# Fitting a minibinder to a protoglobin surface

A phenylalanine stands out on one helix of our target, a protoglobin domain-containing protein from Peribacillus, with a proline, a histidine and many charged side chains nearby. An 85-residue minibinder lays its third helix across this site.

Target sequence: MKRIWRNKQKIDSIDYMQYKEHVGINNREYPSVLNQVDMIHLTIEDLCIIRSLQEQVKEHLTQIVGDFYKNLENEPSLMKIIKDNGSVDRLKKTLHPHMFEMFSGTIDDAYIKQRYIIAQVHVRIGLQPKWYMSAFQDLLQSLIIHVISNIKNIEQYQDNILAVTKIFNLEQQIVLEAYELENEKIRQKNLAKRDD

Starting binder: DLKERLRSVETLEELERLMAEYAELYDELSEELEELDDDDEEYYNTFFERAELKQEYRAAAKKFLREHPGDRLPREAWEYYESLR

The predicted pose of the binder on its target:
């Protein structure tokens, strides 16, 4: 009994530095994102932890994405936006790769650009920031319940929670910046129209 | 198979050859994804195969440069690796 229990503790311990060649920050075109990475203390070690979760996220993606869209169906205003601007099937096709890639451990220009483009589309279809923030909270909770809760080593469990909350916070910051920039474009367009 | 060859690459010439094979396979998987329905398990299997291939390719280039400090990828090749996210 003791020997079996001790062997499971060894197996449950992960060396995150095995992922050091898969992760990194290589951003040249979005310096404001680098400032925010520093502000939230998103480190290379955090990115290694995030990369270590990617396979388990992949294994649970169908459940996580399915539960997410089930919750959206309970809000008529969100369903109207989706039906007016696309389909649930198209959103599923974009959310699966988005979630998988968020756990790649790599933050570069292409990563940031793709998130900016996706967020700008949401702004243009009228998705209010509160719905976006609620959606990411739901996804974060689902990941904690289905993926991180399986970690038995308490120090590693805490490190995983911290890393995942940081990458989700960065995602939210990029979207909020996209909201601000798109709204400023609208204000400038409206001011130009009012000039006789 | 290509992922295993990327992990074991030892020379710059071998890496450049594998780069061409990677680009062709990445494009083939991308074409398959455009034809698959997202209700099909094959869609997600194909997506994940493509994403994992890209991750192994980038990791192999970084590891090779670190282990062979006298060798240099051309700037364009390095920028290509980083752009394939």
């Amino acid at each position: 009994m003791k020997r079996i229990w001790r062997n499971k503790q060894k197996i449950d311990s992960i060396d995150y530095m095995q992922y050091k060649e898969h992760v990194g920050i290589n951003n040249r075109e979005y310096p404001s994102v680098l400032n925010q990475v520093d502000m939230i203390h998103l480190t290379i070690e955090d990115l290694c932890i995030i990369r270590s979760l990617q396979e388990q996220v992949k294994e649970h993606l169908t459940q996580i994405v399915g539960d997410f869209y089930k919750n959206l169906e309970n809000e008529p205003s969100l369903m109207k936006i989706i039906k007016d601007n696309g389909s649930v099937d198209r959103l599923k096709k974009t959310l699966h790769p988005h979630m998988f890639e968020m756990f790649s451990g790599t933050i570069d220009d292409a990563y940031i650009k793709q998130r900016y483009i996706i967020a700008q589309v949401h702004v243009r279809i009228g998705l209010q920031p509160k719905w976006y923030m609620s959606a990411f909270q739901d996804l974060l909770q689902s990941l904690i319940i289905h993926v991180i809760s399986n970690i038995k080593n308490i120090e590693q469990y805490q490190d995983n929670i911290l890393a995942v909350t940081k990458i989700f916070n960065l995602e939210q910051q990029i979207v909020l910046e996209a909201y601000e920039l798109e709204n400023e474009k609208i204000r400038q367009k409206n001011l130009a129209k009012r000039d006789d | 198979d290509l992922k295993e060859r990327l992990r074991s690459v030892e020379t710059l010439e071998e890496l450049e050859r594998l780069m061409a094979e990677y680009a062709e396979l990445y494009d083939e998987l991308s074409e398959e994804l455009e034809e698959l329905d997202d209700d099909d398990e094959e869609y997600y299997n194909t997506f994940f195969e493509r994403a994992e291939l890209k991750q192994e390719y980038r990791a192999a280039a970084k590891k090779f440069l670190r282990e062979h400090p006298g060798d240099r990828l051309p700037r364009e090749a390095w920028e290509y690796y980083e752009s394939l996210r």

All structures and binding changes here are computed predictions, not measurements. Each trial makes substitutions in the binder and compares the variant with the running best, initially the starting design.

## 1. Y44N

What happens when Y44N puts a small amide on helix 3?

Result: The variant ranks worse. Tyr44 rests against the target's His96 and hydrogen-bonds to it, whereas the asparagine variant cannot be placed reliably. Asparagine probably offers too little nonpolar surface to cover the histidine.

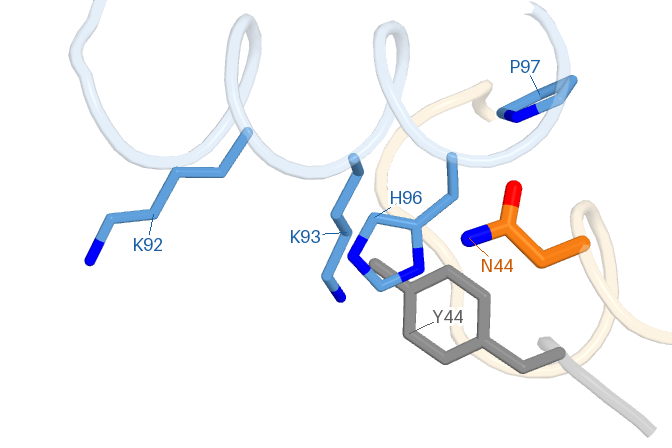
Y44N near the target's His96 and Pro97, with the old side chain gray, the new one orange and target residues blue. Each close-up shows one of several predicted models, with close polar atoms joined by dashes; some don't hold up in repeat predictions, and the text doesn't count them.

## 2. F47S

One turn along, what does F47S do?

Result: Predicted affinity falls. Phe47 lies against the target's Pro97 and Phe100, and with serine the binding arrangement becomes uncertain. These nonpolar rings likely need a broader partner.

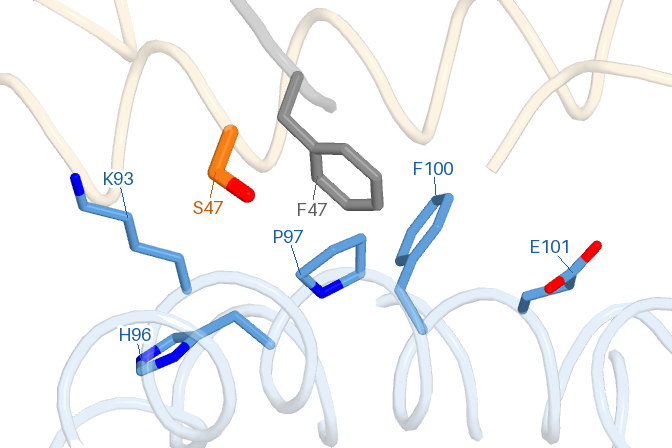
F47S near the target's Pro97 and Phe100.

## 3. D38T, K63S, S83L

How do D38T in a loop, K63S on helix 3 and S83L on helix 4 fare together?

Result: They rank worse. Asp38 touches the target's Lys93, close to the like-charged Asp89. The binder's Lys63 leans on the target's Glu21, while Ser83 has no regular partner. The variant finds no dependable fit, and no single substitution can be blamed.

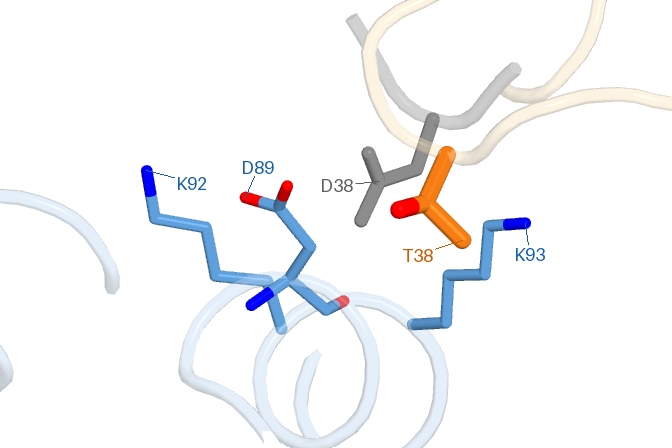
D38T, overlaid on the earlier pose, near the target's Asp89 and Lys93.

## 4. L36Y, Y44S, R85V

What about two loop substitutions, L36Y and R85V, combined with Y44S?

Result: The set is predicted to be damaging and leaves the docking uncertain. Leu36 makes no lasting contact, and Arg85 only grazes the target's Asp108 and Ala110. Losing Tyr44's cover over the target's His96 is the likeliest cause, echoing trial 1, though it is not isolated here.

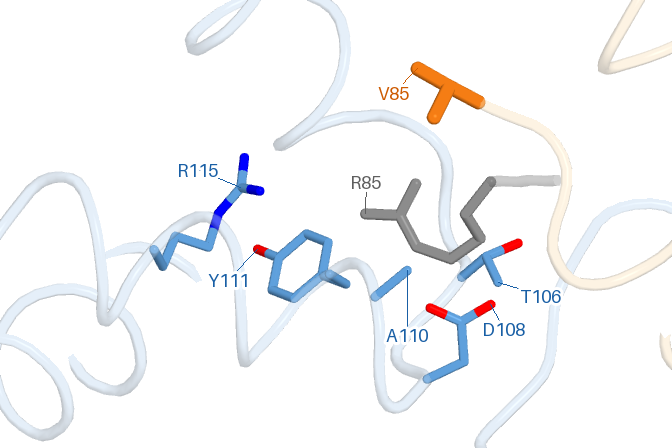
R85V, overlaid on the earlier pose, near the target's Asp108 and Ala110.

## 5. R58H

How does R58H, on helix 3, affect the design?

Result: It ranks worse. The binder's Arg58 forms a salt bridge with the target's Asp108, and the histidine variant has no trustworthy placement. Shorter and usually uncharged, histidine may be unable to reach arginine's polar partners.

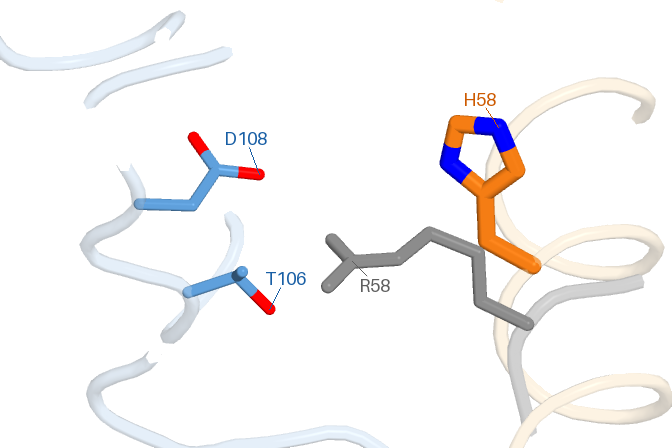
R58H near the target's Thr106 and Asp108.

## 6. Q55Y

What follows when Q55Y adds a ring midway along helix 3?

Result: Predicted affinity drops. The binder's Gln55 hydrogen-bonds to the target's Gln54, but with tyrosine no clear complex emerges. A rigid ring may crowd a spot that accommodates a flexible amide.

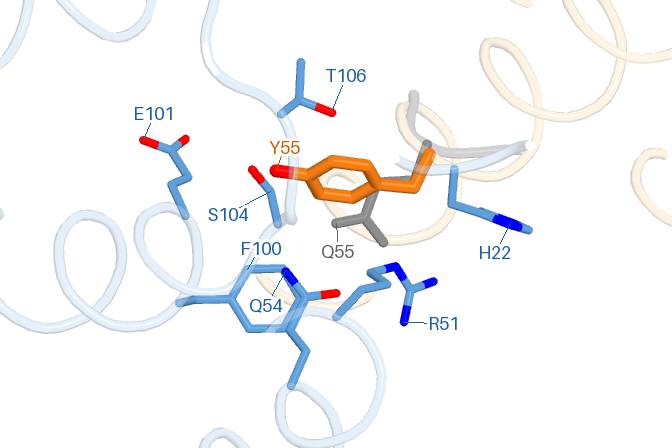
Q55Y, overlaid on the earlier pose, near the target's Arg51, Gln54 and Phe100.

## 7. A51S

What difference does the hydroxyl added by A51S on helix 3 make?

Result: The variant ranks better and becomes the running best. Ser51 sits against the target's Phe100, just as alanine does, so its own contacts do not explain the gain. Its neighbors pick up interactions: Glu52 with the target's Phe100, Gln55 with the target's Arg51 through a hydrogen bond, and Glu56 with the target's His22. The helix may be settling more snugly.

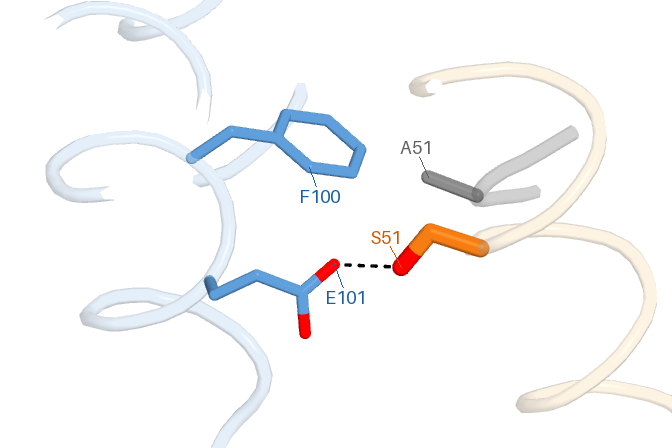
A51S near the target's Phe100 and Glu101.

## 8. Y44I, F47Y

How do Y44I and F47Y perform as a pair?

Result: Predicted affinity rises sharply, and both join A51S in the running best. Where Tyr44 covers the target's His96 and Pro97, Ile44 covers Lys93 and His96. Tyr47 keeps phenylalanine's packing against the target's Pro97 and Glu101 and adds a hydrogen bond to that glutamate.

The credit cannot be divided. Still, isoleucine's fit suggests that position 44 needs nonpolar bulk, which asparagine and serine lack, more than it needs a ring.

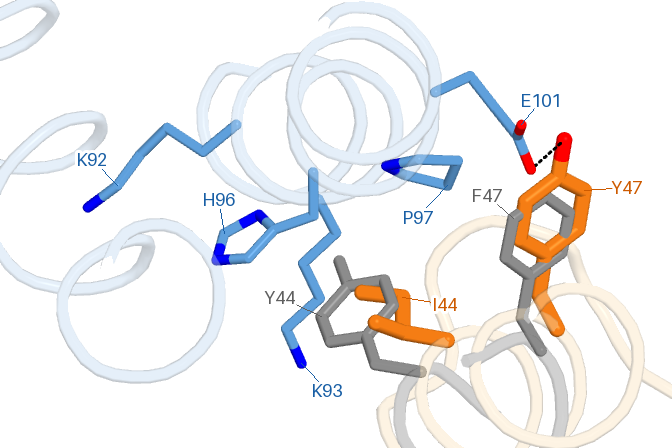
Y44I and F47Y near the target's Lys93, His96, Pro97 and Glu101.

## 9. D38L, K62A

What comes of pairing D38L in the loop with K62A on helix 3?

Result: The pair ranks far worse, with no reliable docking. In the running best, Asp38 makes a salt bridge with the target's Arg90, while Lys62 lies along the target's Glu21 and hydrogen-bonds to the Val23 backbone. Neither new side chain can make such polar links, so either loss could matter.

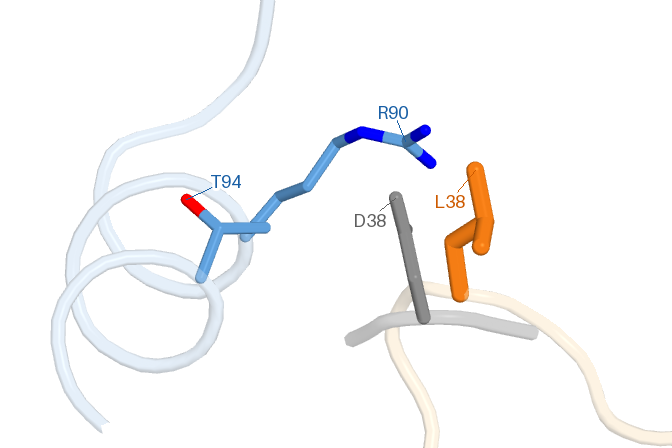
D38L, overlaid on the earlier pose, near the target's Arg90 and Thr94.

## 10. E56Q, A59I

How does helix 3 respond to E56Q and A59I?

Result: Predicted affinity falls steeply, and the binder's position becomes unclear. Glu56 packs against and hydrogen-bonds to the target's His22, and forms a salt bridge with the target's Arg51. Ala59 nestles against the target's Glu21 and His22. Glutamine gives up the charge and isoleucine may be too bulky, but their effects are not separated.

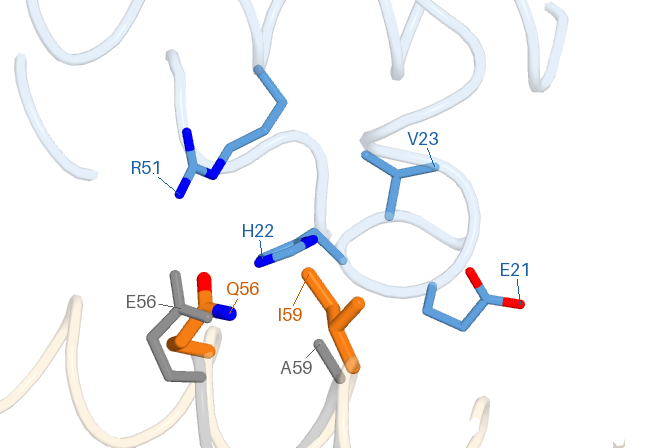
E56Q and A59I, overlaid on the earlier pose, near the target's Glu21, His22 and Arg51.

## 11. K62A

What does K62A do alone?

Result: It ranks far worse, again without a dependable complex. Alanine can neither stretch along the target's Glu21 nor donate a side-chain hydrogen bond to Val23, which suggests that lysine anchors this end of the helix. This substitution is enough to account for trial 9.

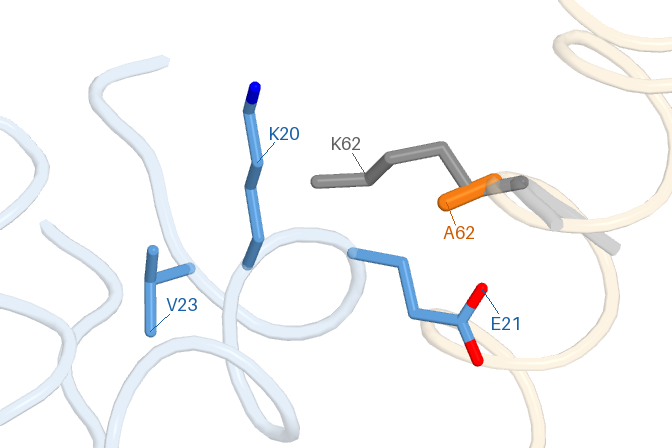
K62A near the target's Lys20, Glu21 and Val23.

## 12. Y47F, F48R

What happens with Y47F and F48R, side by side on helix 3?

Result: The combination is predicted to be severely damaging, leaving no convincing placement. Phe47 lacks the hydroxyl that bonds to the target's Glu101. Phe48 fills a patch formed by the target's Lys58, Leu61, His96 and Phe100, where arginine would bring positive charge against nonpolar groups and a lysine. Both substitutions may contribute.

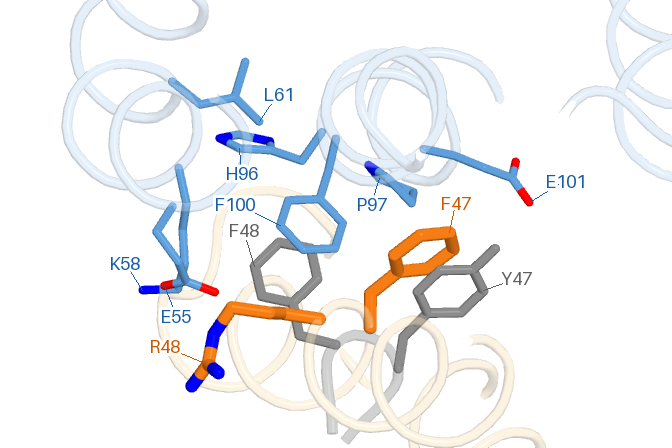
Y47F and F48R near the target's Lys58, Leu61, Phe100 and Glu101.

## 13. S8R, D38L, K63R

How does D38L fare alongside S8R on helix 1 and K63R on helix 3?

Result: The set is predicted to be tolerated, ranking about level, and is not carried forward. Leu38 trades the salt bridge with the target's Arg90 for packing on Lys93, so that bridge appears dispensable. The binder's Arg63 touches the target's Glu21 as lysine does, and position 8 stays out of contact. Elsewhere, Ile44 gains the target's Pro97 while Phe48 loses His96.

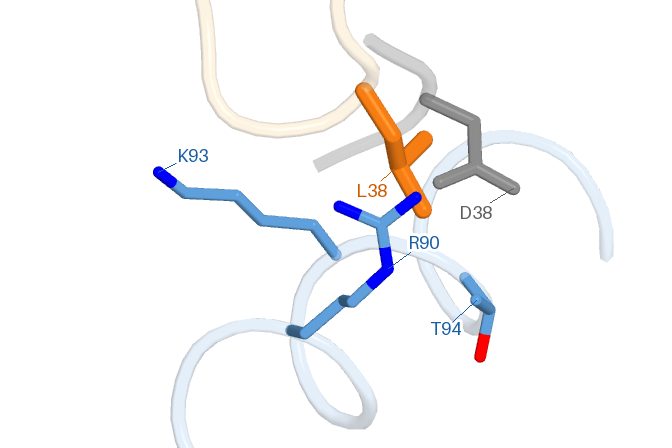
D38L near the target's Arg90, Lys93 and Thr94.

## 14. L25R, Y47W, L65E

What is the effect of Y47W, with L25R on helix 2 and L65E on helix 3?

Result: The variant ranks worse. Trp47 packs on the target's Pro97 and Phe100 but lacks tyrosine's hydrogen bond to Glu101. The binder's Ser51 also loses a hydrogen bond it now makes to that glutamate, and its Arg58 parts from the target's Asp108. The larger ring may upset this network. Positions 25 and 65 do not engage the target, though replacing their leucines with charges could disturb the binder's fold.

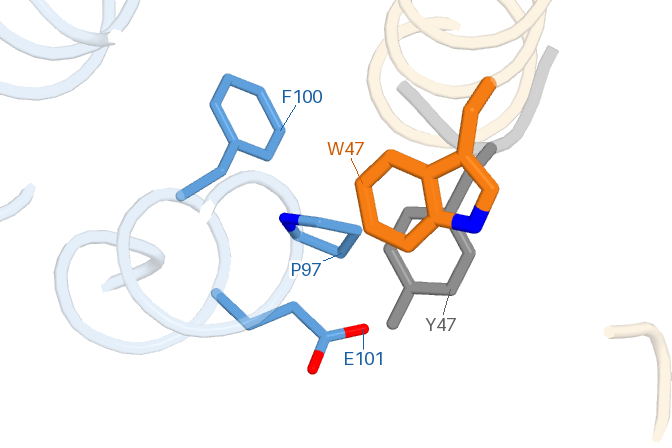
Y47W near the target's Pro97, Phe100 and Glu101.

## 15. Y22F, D38L, H68F

What if D38L comes with Y22F on helix 2 and H68F in another loop?

Result: The trio is predicted to be advantageous and becomes the running best. Leu38 lies across the target's Arg90, Lys93 and Thr94, while the binder's Asp37 takes over the salt bridge to Arg90. The binder's Arg58 exchanges the target's Asp108 for the Glu21 backbone. As in trial 13, Ile44 gains the target's Pro97 and Phe48 loses His96.

Neither new phenylalanine has steady target contact. Since D38L also appears in a neutral set, it cannot take sole credit.

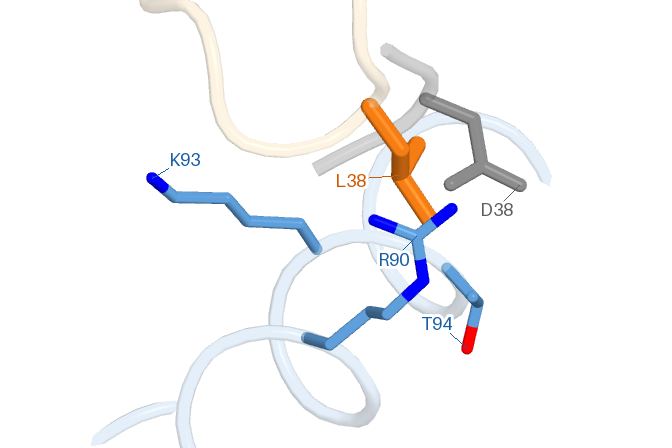
D38L beside the target's Arg90, Lys93 and Thr94.

## 16. E82S

What does E82S change on helix 4?

Result: The ranking is essentially unchanged, so the running best stays. Glu82 forms a salt bridge with the target's Arg28, whereas serine has no regular partner. Elsewhere, the binder's Asp39 gains a salt bridge with the target's Lys93. The link to Arg28 seems optional.

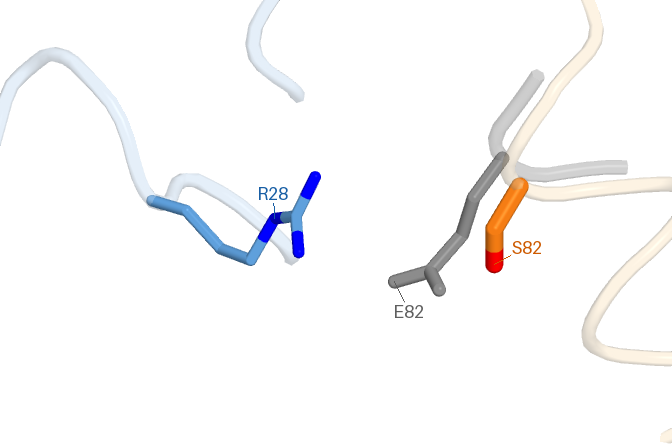
E82S near the target's Arg28.

## What the predictions favor

The best design comes from trial 15 and carries Y22F, D38L, Y44I, F47Y, A51S and H68F. It ranks far better than the start, with a confidently predicted interface.

Final binder: DLKERLRSVETLEELERLMAEFAELYDELSEELEELDLDDEEYINTYFERSELKQEYRAAAKKFLREFPGDRLPREAWEYYESLR

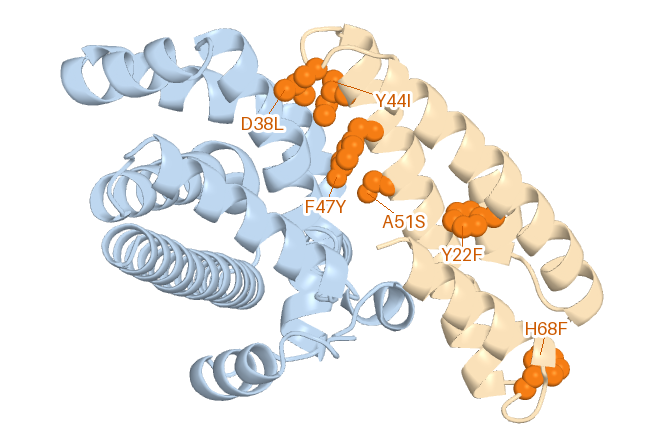
The final complex, with the target pale blue, the binder pale orange and side chains that differ from the start as orange spheres.

Helix 3 carries the interface. At its beginning, the predictions favor nonpolar cover: Ile44 over the target's His96 and Pro97, and Phe48 against the target's Leu61 and Phe100. The binder's Tyr47 and small Ser51 pair packing with hydrogen bonds to the target's Glu101. In the preceding loop, Leu38 fits while Asp37 and Asp39 pair with the target's Arg90.

Farther along, the favored side chains are mostly long and polar. The binder's Gln55 bonds to the target's Arg51 and Gln54, and its Glu56 to the target's His22, with compact Ala59 close by. The binder's Arg58 and Lys62 reach the target's backbone around Glu21 and Val23.

The predictions argue against small polar residues at binder positions 44 and 47, tyrosine at 55, histidine at 58 and especially alanine at 62. Tryptophan at 47, arginine at 48, glutamine at 56 and isoleucine at 59 also look risky, although they appear only in combinations.